# Tuning a helical minibinder against a streptococcal DUF4274 protein

The starting design was a 74-residue minibinder that laid two helices against a largely helical face of its target, a DUF4274 domain-containing protein from Streptococcus.

Target sequence: MDAKQLKKLSDILRSESNTEAVKKVKSIMTEDELFVLLDNYNWDNGFEVPEAIINHPNCTLPVALLAFYRADGIRYLFEGEDAFANRL

Starting binder: MSKKRRRRRLRNHLIIYRFAQVLVRNMKKERDELKEEEEGDEEEETEIEVLQEVIDILEEPLEKQYEFLEKELQ

A model of the two together, with the target as the first chain:
């Protein structure tokens, strides 16, 4: 990944708001950029940026799988009602 | 549980449900793309079978989560 790509991803990660970050994600981004952005995303900031990543036209199976894994999707699918009832 | 906390948790479950939907959609897309190749080899046929098996495994719990969410949103 070249310096221009790294700067683009750093700008997204340093965005002051999720609204600003989402706008940047909707720009032209390669599969590799989507993957690296998602891999380095701090989910304490919420789901807005990951949701934008998986809705991007260049989202691929590896990107979608990473998002699902990081969202704790296996627990969600197979523990559904119990996960909802037991989490505060 | 407060109405605000319950609504926030339900929103989060809806979002994660969407991640699961997108995953399955991408698996189906990959499966279909592999099936459309005129020269499928043994490795591609195996990959299609594995993708289909995983899709089948994921769709049942996905349907159950949809039904759970539909009930909770009433």
């Amino acid at each position: 990944m070249d310096a221009k790509q790294l700067k683009k991803l750093s700008d997204i990660l340093r965005s002051e708001s999720n609204t600003e970050a989402v706008k940047k994600v909707k720009s032209i981004m390669t599969e590799d950029e989507l993957f690296v952005l998602l891999d380095n995303y701090n989910w304490d900031n919420g789901f807005e940026v990951p949701e934008a990543i998986i809705n991007h036209p260049n989202c691929t199976l590896p990107v979608a799988l990473l998002a699902f894994y990081r969202a704790d999707g296996i627990r969600y699918l197979f523990e559904g009602e119990d996960a909802f009832a037991n989490r505060l | 549980m407060s109405k605000k906390r319950r609504r926030r948790r339900l929103r989060n479950h809806l979002i994660i449900y969407r991640f699961a939907q997108v995953l399955v959609r991408n698996m189906k897309k990959e499966r279909d793309e592999l099936k459309e190749e005129e020269e499928g080899d043994e490795e591609e046929e195996t990959e299609i079978e594995v993708l289909q098996e995983v899709i089948d495994i994921l769709e049942e719990p996905l349907e159950k989560q949809y039904e759970f969410l539909e009930k909770e949103l009433q």

The binder's first helix made most of the contacts, running from the target's Phe84, past Tyr76, Phe47, Ile54 and Phe68, to Leu61. Its second helix covered the target's Leu77 and Phe78. Salt bridges joined binder Arg18 to target Glu51 and binder Lys71 to target Glu81. All structures and binding changes described here were computed, and none was measured. Substitutions always refer to the binder.

## R25P and Q65K

For the R25P, Q65K candidate, predicted affinity declined sharply. No reliable complex emerged. Binder Gln65 had hydrogen-bonded to the backbone of target Leu77, while Arg25 had made no lasting contact. Proline lacks a backbone amide hydrogen and may have disrupted the first helix, though the two effects were not separated.

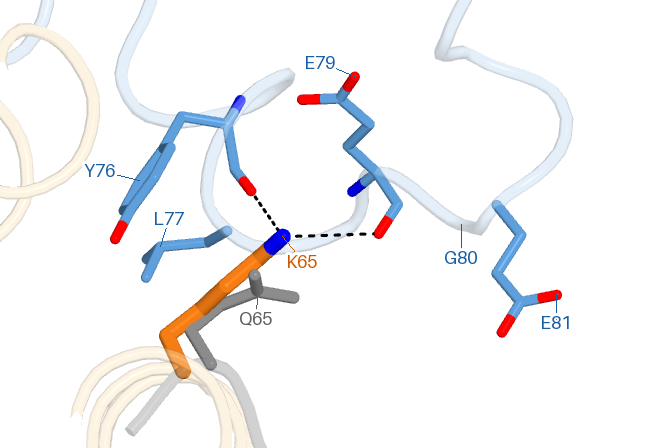
Q65K near target Tyr76, Leu77 and Glu81, with the old side chain gray, the new one orange and target residues blue. Dashes in these pictures mark polar contacts in a single prediction; a bond that most other predictions lack is treated as absent in the text.

## H13I, I16F and N26Y

With H13I, I16F and N26Y, the binder's modelled hold loosened greatly. Binder His13 and Ile16 had rested on target Tyr76, and Asn26 on target Leu61 and Ala64. Two new aromatic rings might have crowded this face, but the placement was too uncertain to tell.

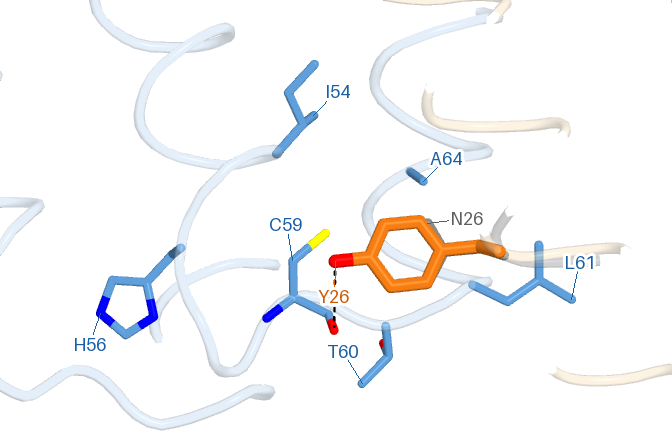
N26Y beside target Cys59, Thr60, Leu61 and Ala64.

## R18N and Q65K

Modeling suggested that, upon R18N and Q65K, the binder gained affinity. Binder Asn18 gave up the salt bridge to target Glu51, but Lys65 formed one with target Glu81, hydrogen-bonded to the Tyr76 backbone and kept the packing against Tyr76 and Leu77. Lysine plausibly suited this spot because its hydrocarbon stem can cover nonpolar groups while its tip reaches an acid.

Both substitutions were kept, making this the best design so far. Since Q65K was tolerated here, proline became the likelier culprit in the first candidate.

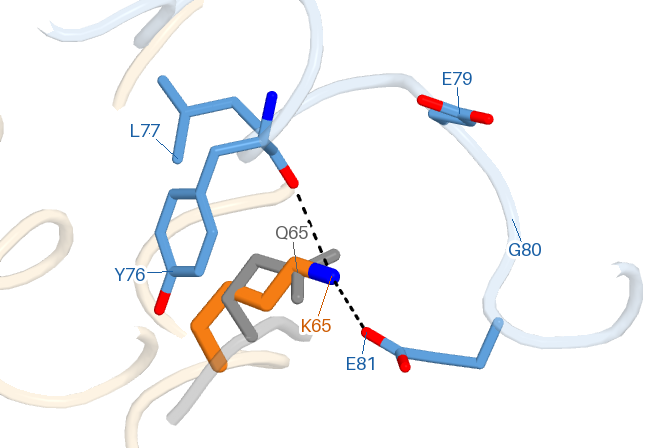
Q65K with target Tyr76, Leu77, Glu79 and Glu81.

## I15V and L23I

I15V with L23I: a much worse binder, by prediction. Binder Val15 still met target Phe47 and Glu51, and Ile23 added target Leu61 to its existing neighbors Ala64, Leu65 and Phe68. Elsewhere, binder Phe19 lost target Phe47 and binder Glu30 lost target Leu61, while other contacts formed. These mixed shifts did not readily explain so large a drop.

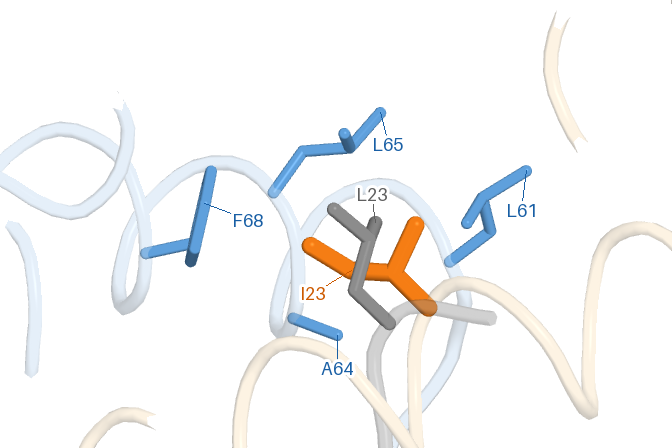
L23I among target Leu61, Ala64, Leu65 and Phe68.

## N12V and H13M

The N12V, H13M candidate showed improved predicted binding. In the best design so far, binder Asn12 had only grazed target Phe47, whereas valine settled against both Phe47 and Leu88. Binder Met13 surrendered the histidine's hydrogen bonds to target Tyr76 but spread across Tyr76, Phe84 and Ala85. Covering this greasy patch with nonpolar side chains probably outweighed the lost bonds. The pair was carried forward.

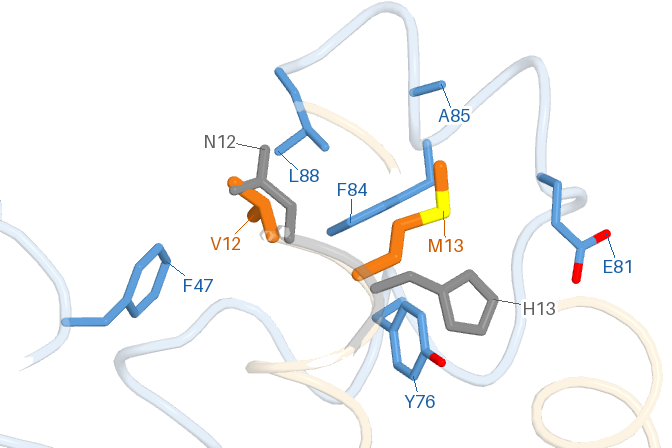
N12V and H13M against target Phe47, Tyr76, Phe84, Ala85 and Leu88.

## M13R, V22A and K65P

For M13R, V22A and K65P, computed affinity fell steeply. Binder Arg13 merely brushed target Tyr76 and Glu81, abandoning the methionine's packing. Pro65 lost all of the lysine's interactions and may also have distorted the second helix, while Ala22 still reached target Ile54. Positions 13 and 65 were thus the likelier sources of trouble.

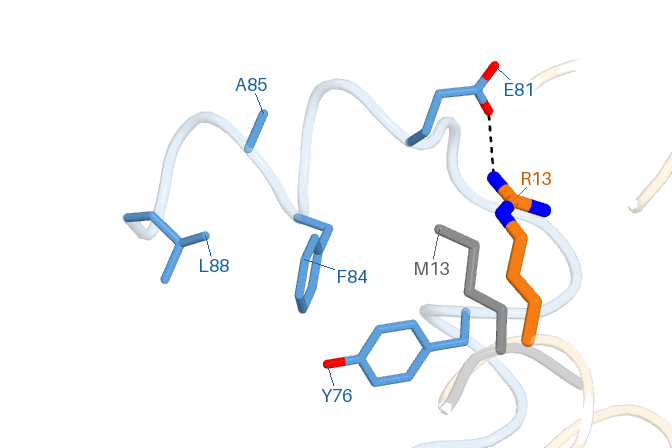
M13R near target Tyr76, Glu81 and Phe84.

## A20S and L23V

With A20S and L23V, the predicted hold was essentially unchanged. Binder Ser20 stayed on target Phe68, and Val23 still reached target Ala64, Leu65 and Phe68. Valine branches next to the backbone as isoleucine does, so branching alone was unlikely to explain the earlier I15V, L23I result. Neither substitution was retained.

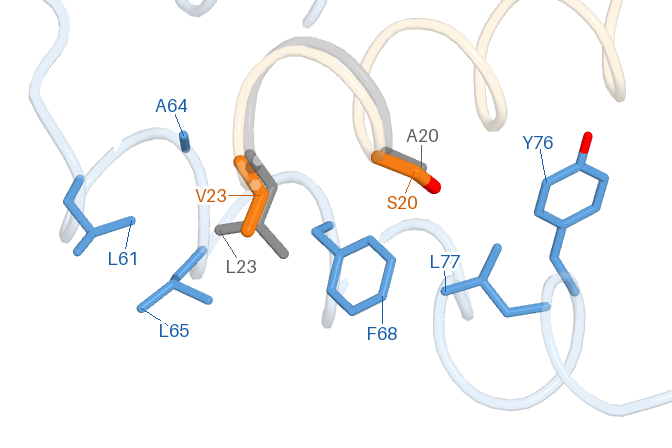
A20S and L23V facing target Ala64, Leu65 and Phe68.

## M13L, I16L and L62I

Modeling suggested that the binder retained its affinity upon M13L, I16L and L62I. Binder Leu13 kept target Tyr76 and Phe84, exchanging Ala85 for Leu88. Leu16 remained on target Phe47, Tyr76 and Phe84, and Ile62 on target Leu77. These sites apparently accepted similar aliphatic shapes, but the best design so far stood.

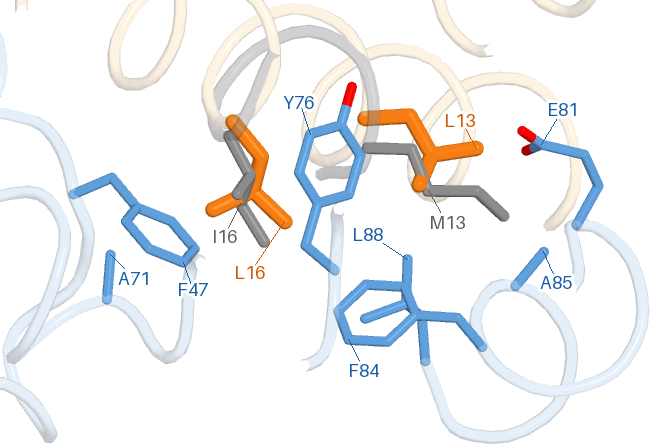
M13L and I16L among target Phe47, Tyr76, Phe84 and Leu88.

## M13Y, I15K and K65L

M13Y, I15K and K65L: a far weaker predicted binder. It could not be placed with confidence. The substitutions put a rigid ring where binder Met13 had fitted, added charge beside target Phe47 and removed the lysine that paired with target Glu81. Any of these could have contributed.

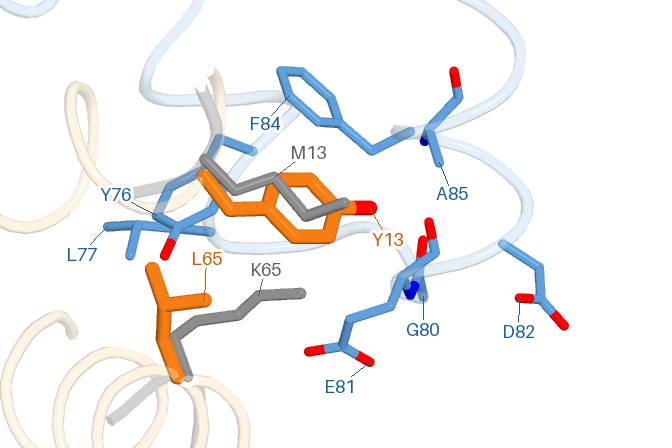
M13Y and K65L, overlaid on the earlier design's pose, near target Tyr76, Leu77, Glu81 and Phe84.

## F19I, N26Q and L58M

The F19I, N26Q, L58M candidate showed stronger modelled binding. Binder Phe19 had touched a broad area including target Trp43, Phe47 and Pro50; the smaller isoleucine concentrated on Ile54, Ala67 and Phe68. Binder Gln26 reached the backbone of target Cys59 with a hydrogen bond and lay against Thr60 and Leu61. Binder Met58 moved from target Phe78 to Phe68 and Leu77.

Binder Ile16 also picked up target Ala71, so removing the ring may have let the helix seat better, although no substitution could be credited individually. All three entered the best design so far.

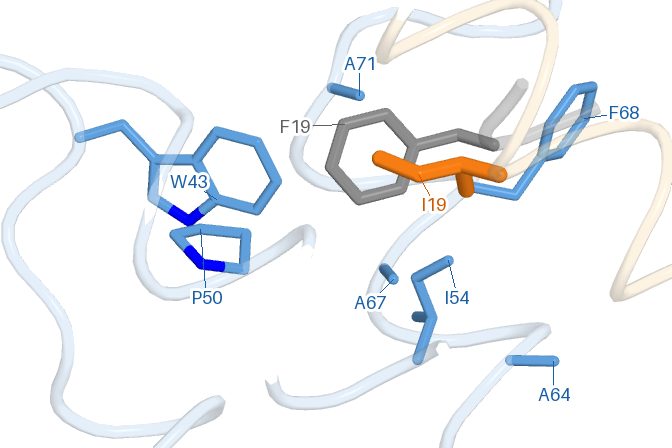
F19I beside target Trp43, Ile54, Ala67 and Phe68.

## V12I and Q26N

For V12I and Q26N, predicted affinity held steady. Binder Ile12 covered target Phe47 and Leu88 as valine had. Asn26 stayed against target Thr60 and Leu61 but lost the bond to Cys59, suggesting that this bond was dispensable unless the isoleucine compensated. The pair was not adopted.

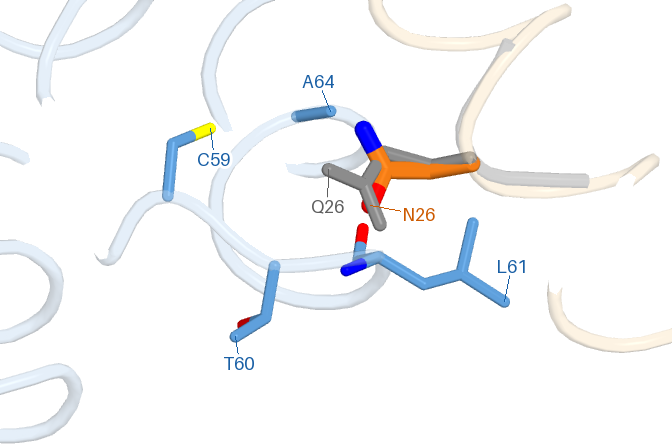
Q26N next to target Cys59, Thr60 and Leu61.

## R8I and L69M

With R8I and L69M, the computed hold loosened. Both binder positions were peripheral: Arg8 had just reached target Leu88, which isoleucine did not, and residue 69 skimmed target Tyr76 before and after. The cost may have been indirect, since binder Met13 lost target Phe84 and Ala85, and binder Tyr17 came off target Tyr76.

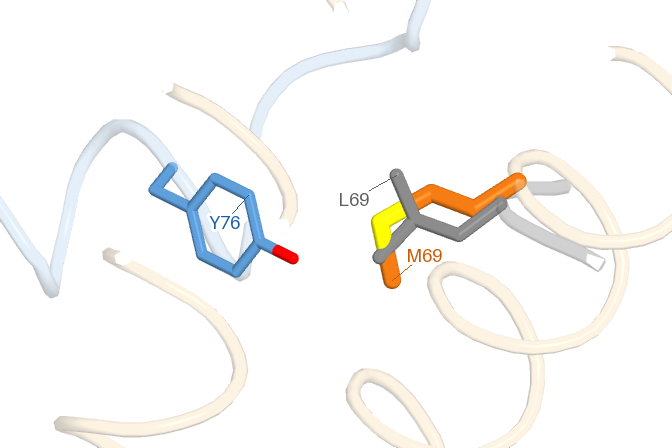
L69M near target Tyr76.

## R9Y and A20V

Modeling suggested that, upon R9Y and A20V, the binder lost much of its affinity. Binder Arg9 had hydrogen-bonded to the backbone of target Ala85 and lain along Ala85 and Leu88; tyrosine met only Phe84. Binder Val20 added target Leu77, yet contacts disappeared toward both ends of the first helix. Losing the arginine's anchor, or wedging extra bulk against target Phe68, could have shifted that helix.

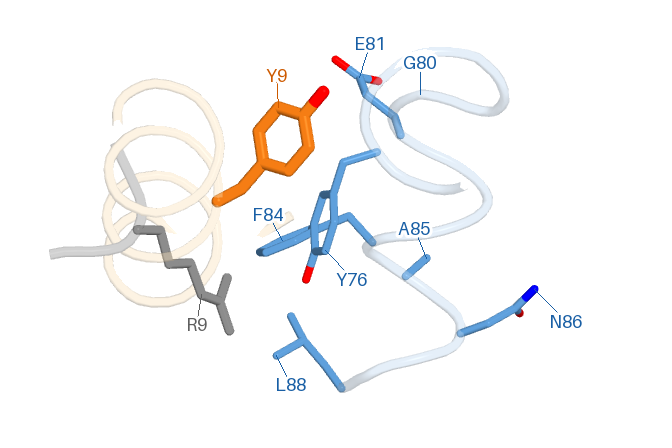
R9Y beside target Phe84, Ala85 and Leu88.

## M13L, Y17R and I19L

M13L, Y17R and I19L: a much poorer binder in the model. Binder Arg17 scarcely reached target Tyr76, where the tyrosine had packed, and Leu19 kept target Ile54 and Ala67 but lost Phe68. Leu13 stayed on target Tyr76 and Phe84 and had been tolerated before, so suspicion fell on the lost aromatic packing at positions 17 and 19.

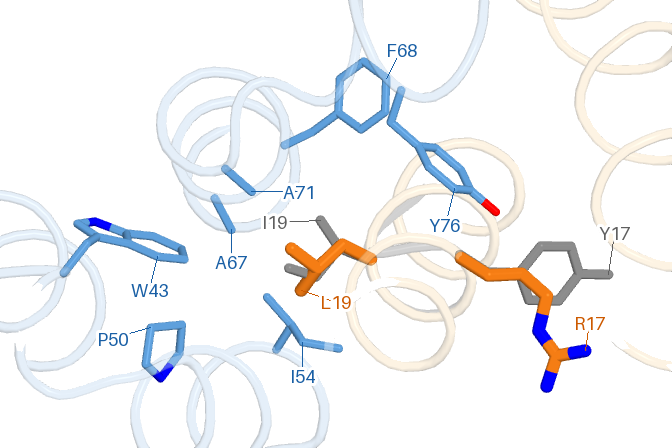
Y17R and I19L with target Ile54, Ala67, Phe68 and Tyr76.

## Q26L and K65V

The Q26L, K65V candidate showed reduced predicted binding. Binder Leu26 lay against target Cys59, Thr60 and Leu61 without a hydrogen bond. Val65 kept only target Leu77, forfeiting the Glu81 salt bridge and the backbone bonds to Tyr76 and Glu79. Because Asn26 had lacked the Cys59 bond at no evident cost, losing the lysine seemed the better explanation.

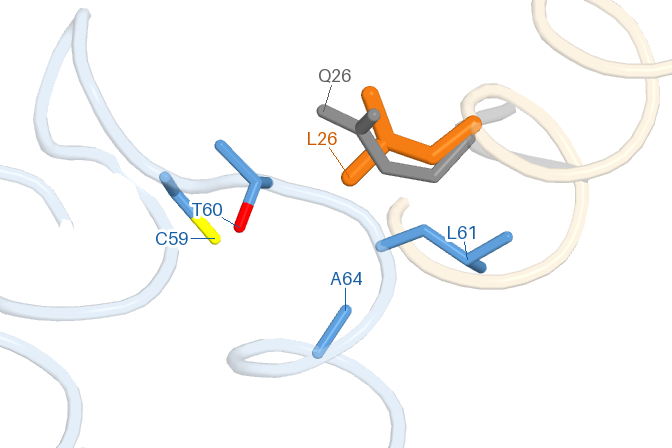
Q26L against target Cys59, Thr60 and Leu61.

## R11K and L62D

For R11K and L62D, modelled affinity dropped markedly. Binder residue 11 had no persistent contact in either form. Asp62, however, gave up the leucine's packing on target Leu77 and brought a negative charge near target Glu81. Binder Arg9 also lost target Ala85 and Leu88. Repulsion and lost hydrophobic cover were plausible causes, consistent with the earlier tolerance of isoleucine at position 62.

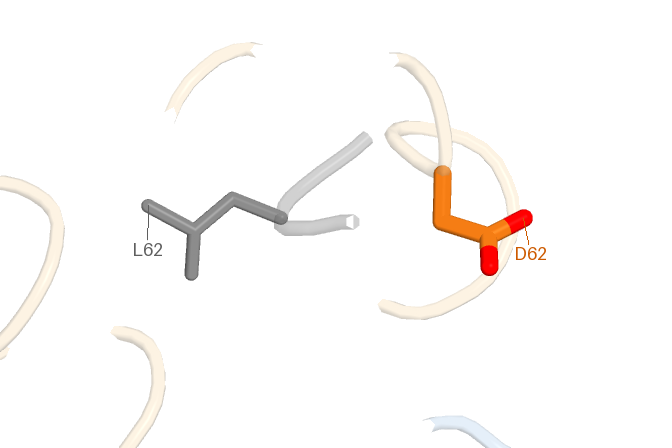
L62D, with the old binder overlaid on the new pose and no target residue near enough to draw.

## Q26D and L69K

With Q26D and L69K, the predicted hold slackened considerably. Binder Asp26 retained only target Leu61, Lys69 made no stable contact, and binder Lys65 lost its salt bridge to target Glu81. Aspartate cannot normally donate a hydrogen bond and is costly to bury, which may explain the contrast with asparagine, though L69K could also have contributed.

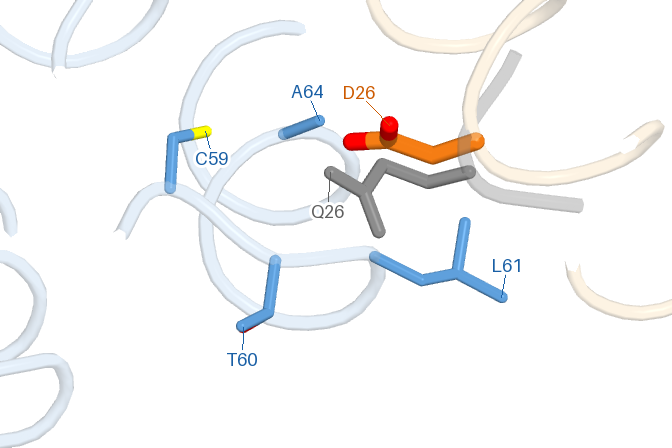
Q26D near target Cys59, Thr60 and Leu61.

## V22W, E30F and K65V

Modeling suggested a severe loss of affinity upon V22W, E30F and K65V. No dependable binding geometry was found. Large rings replaced binder Val22, which had faced target Ile54, and Glu30, which had faced target Leu61. Crowding there may have compounded the removal of Lys65.

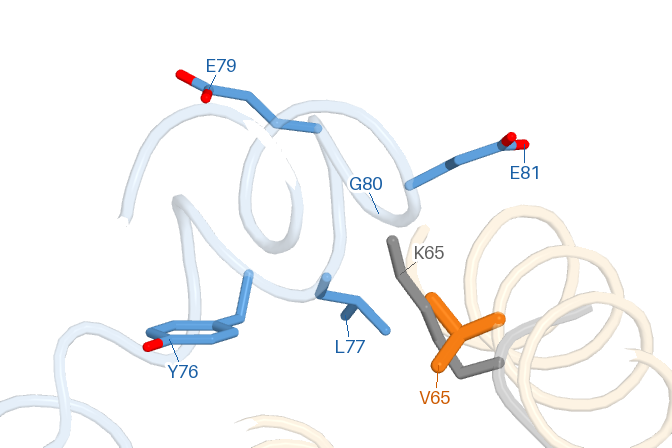
K65V near target Tyr76, Leu77, Glu79 and Glu81.

## What this target wants from a binder

The best design overall carried N12V, H13M, R18N, F19I, N26Q, L58M and Q65K. It was predicted to bind far better than the starting design, with a confidently modelled interface.

Final binder: MSKKRRRRRLRVMLIIYNIAQVLVRQMKKERDELKEEEEGDEEEETEIEVLQEVIDIMEEPLEKKYEFLEKELQ

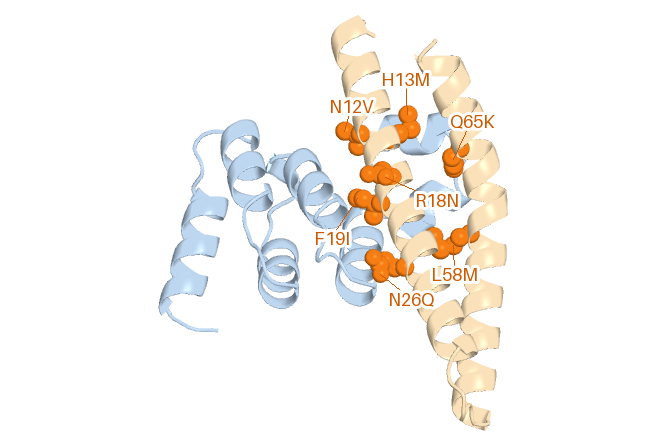
The final complex, with the target pale blue, the binder pale orange and side chains that differ from the start as orange spheres.

The predictions favored a mostly aliphatic binder surface over the target's aromatic residues, though every substitution was tested in combination. Binder positions 12, 13 and 16 suited medium-sized nonpolar side chains covering target Phe47, Tyr76, Phe84 and Leu88: valine or isoleucine at 12, methionine or leucine at 13, and isoleucine or leucine at 16. Around target Ile54 and Phe68, the preferred binder residues were isoleucine at 19, alanine or serine at 20, valine at 22, leucine or valine at 23, and methionine at 58. Target Leu77 called for leucine or isoleucine at binder position 62, and target Tyr76 for keeping binder Tyr17.

At the edges, the predictions favored binder Lys65 reaching target Glu81 and the nearby backbone, binder Arg9 on the target's Ala85 backbone, and a neutral amide at binder position 26. They argued against helical prolines, added aromatic bulk along the first helix, charge at binder positions 13 or 17, and aspartate at 26 or 62.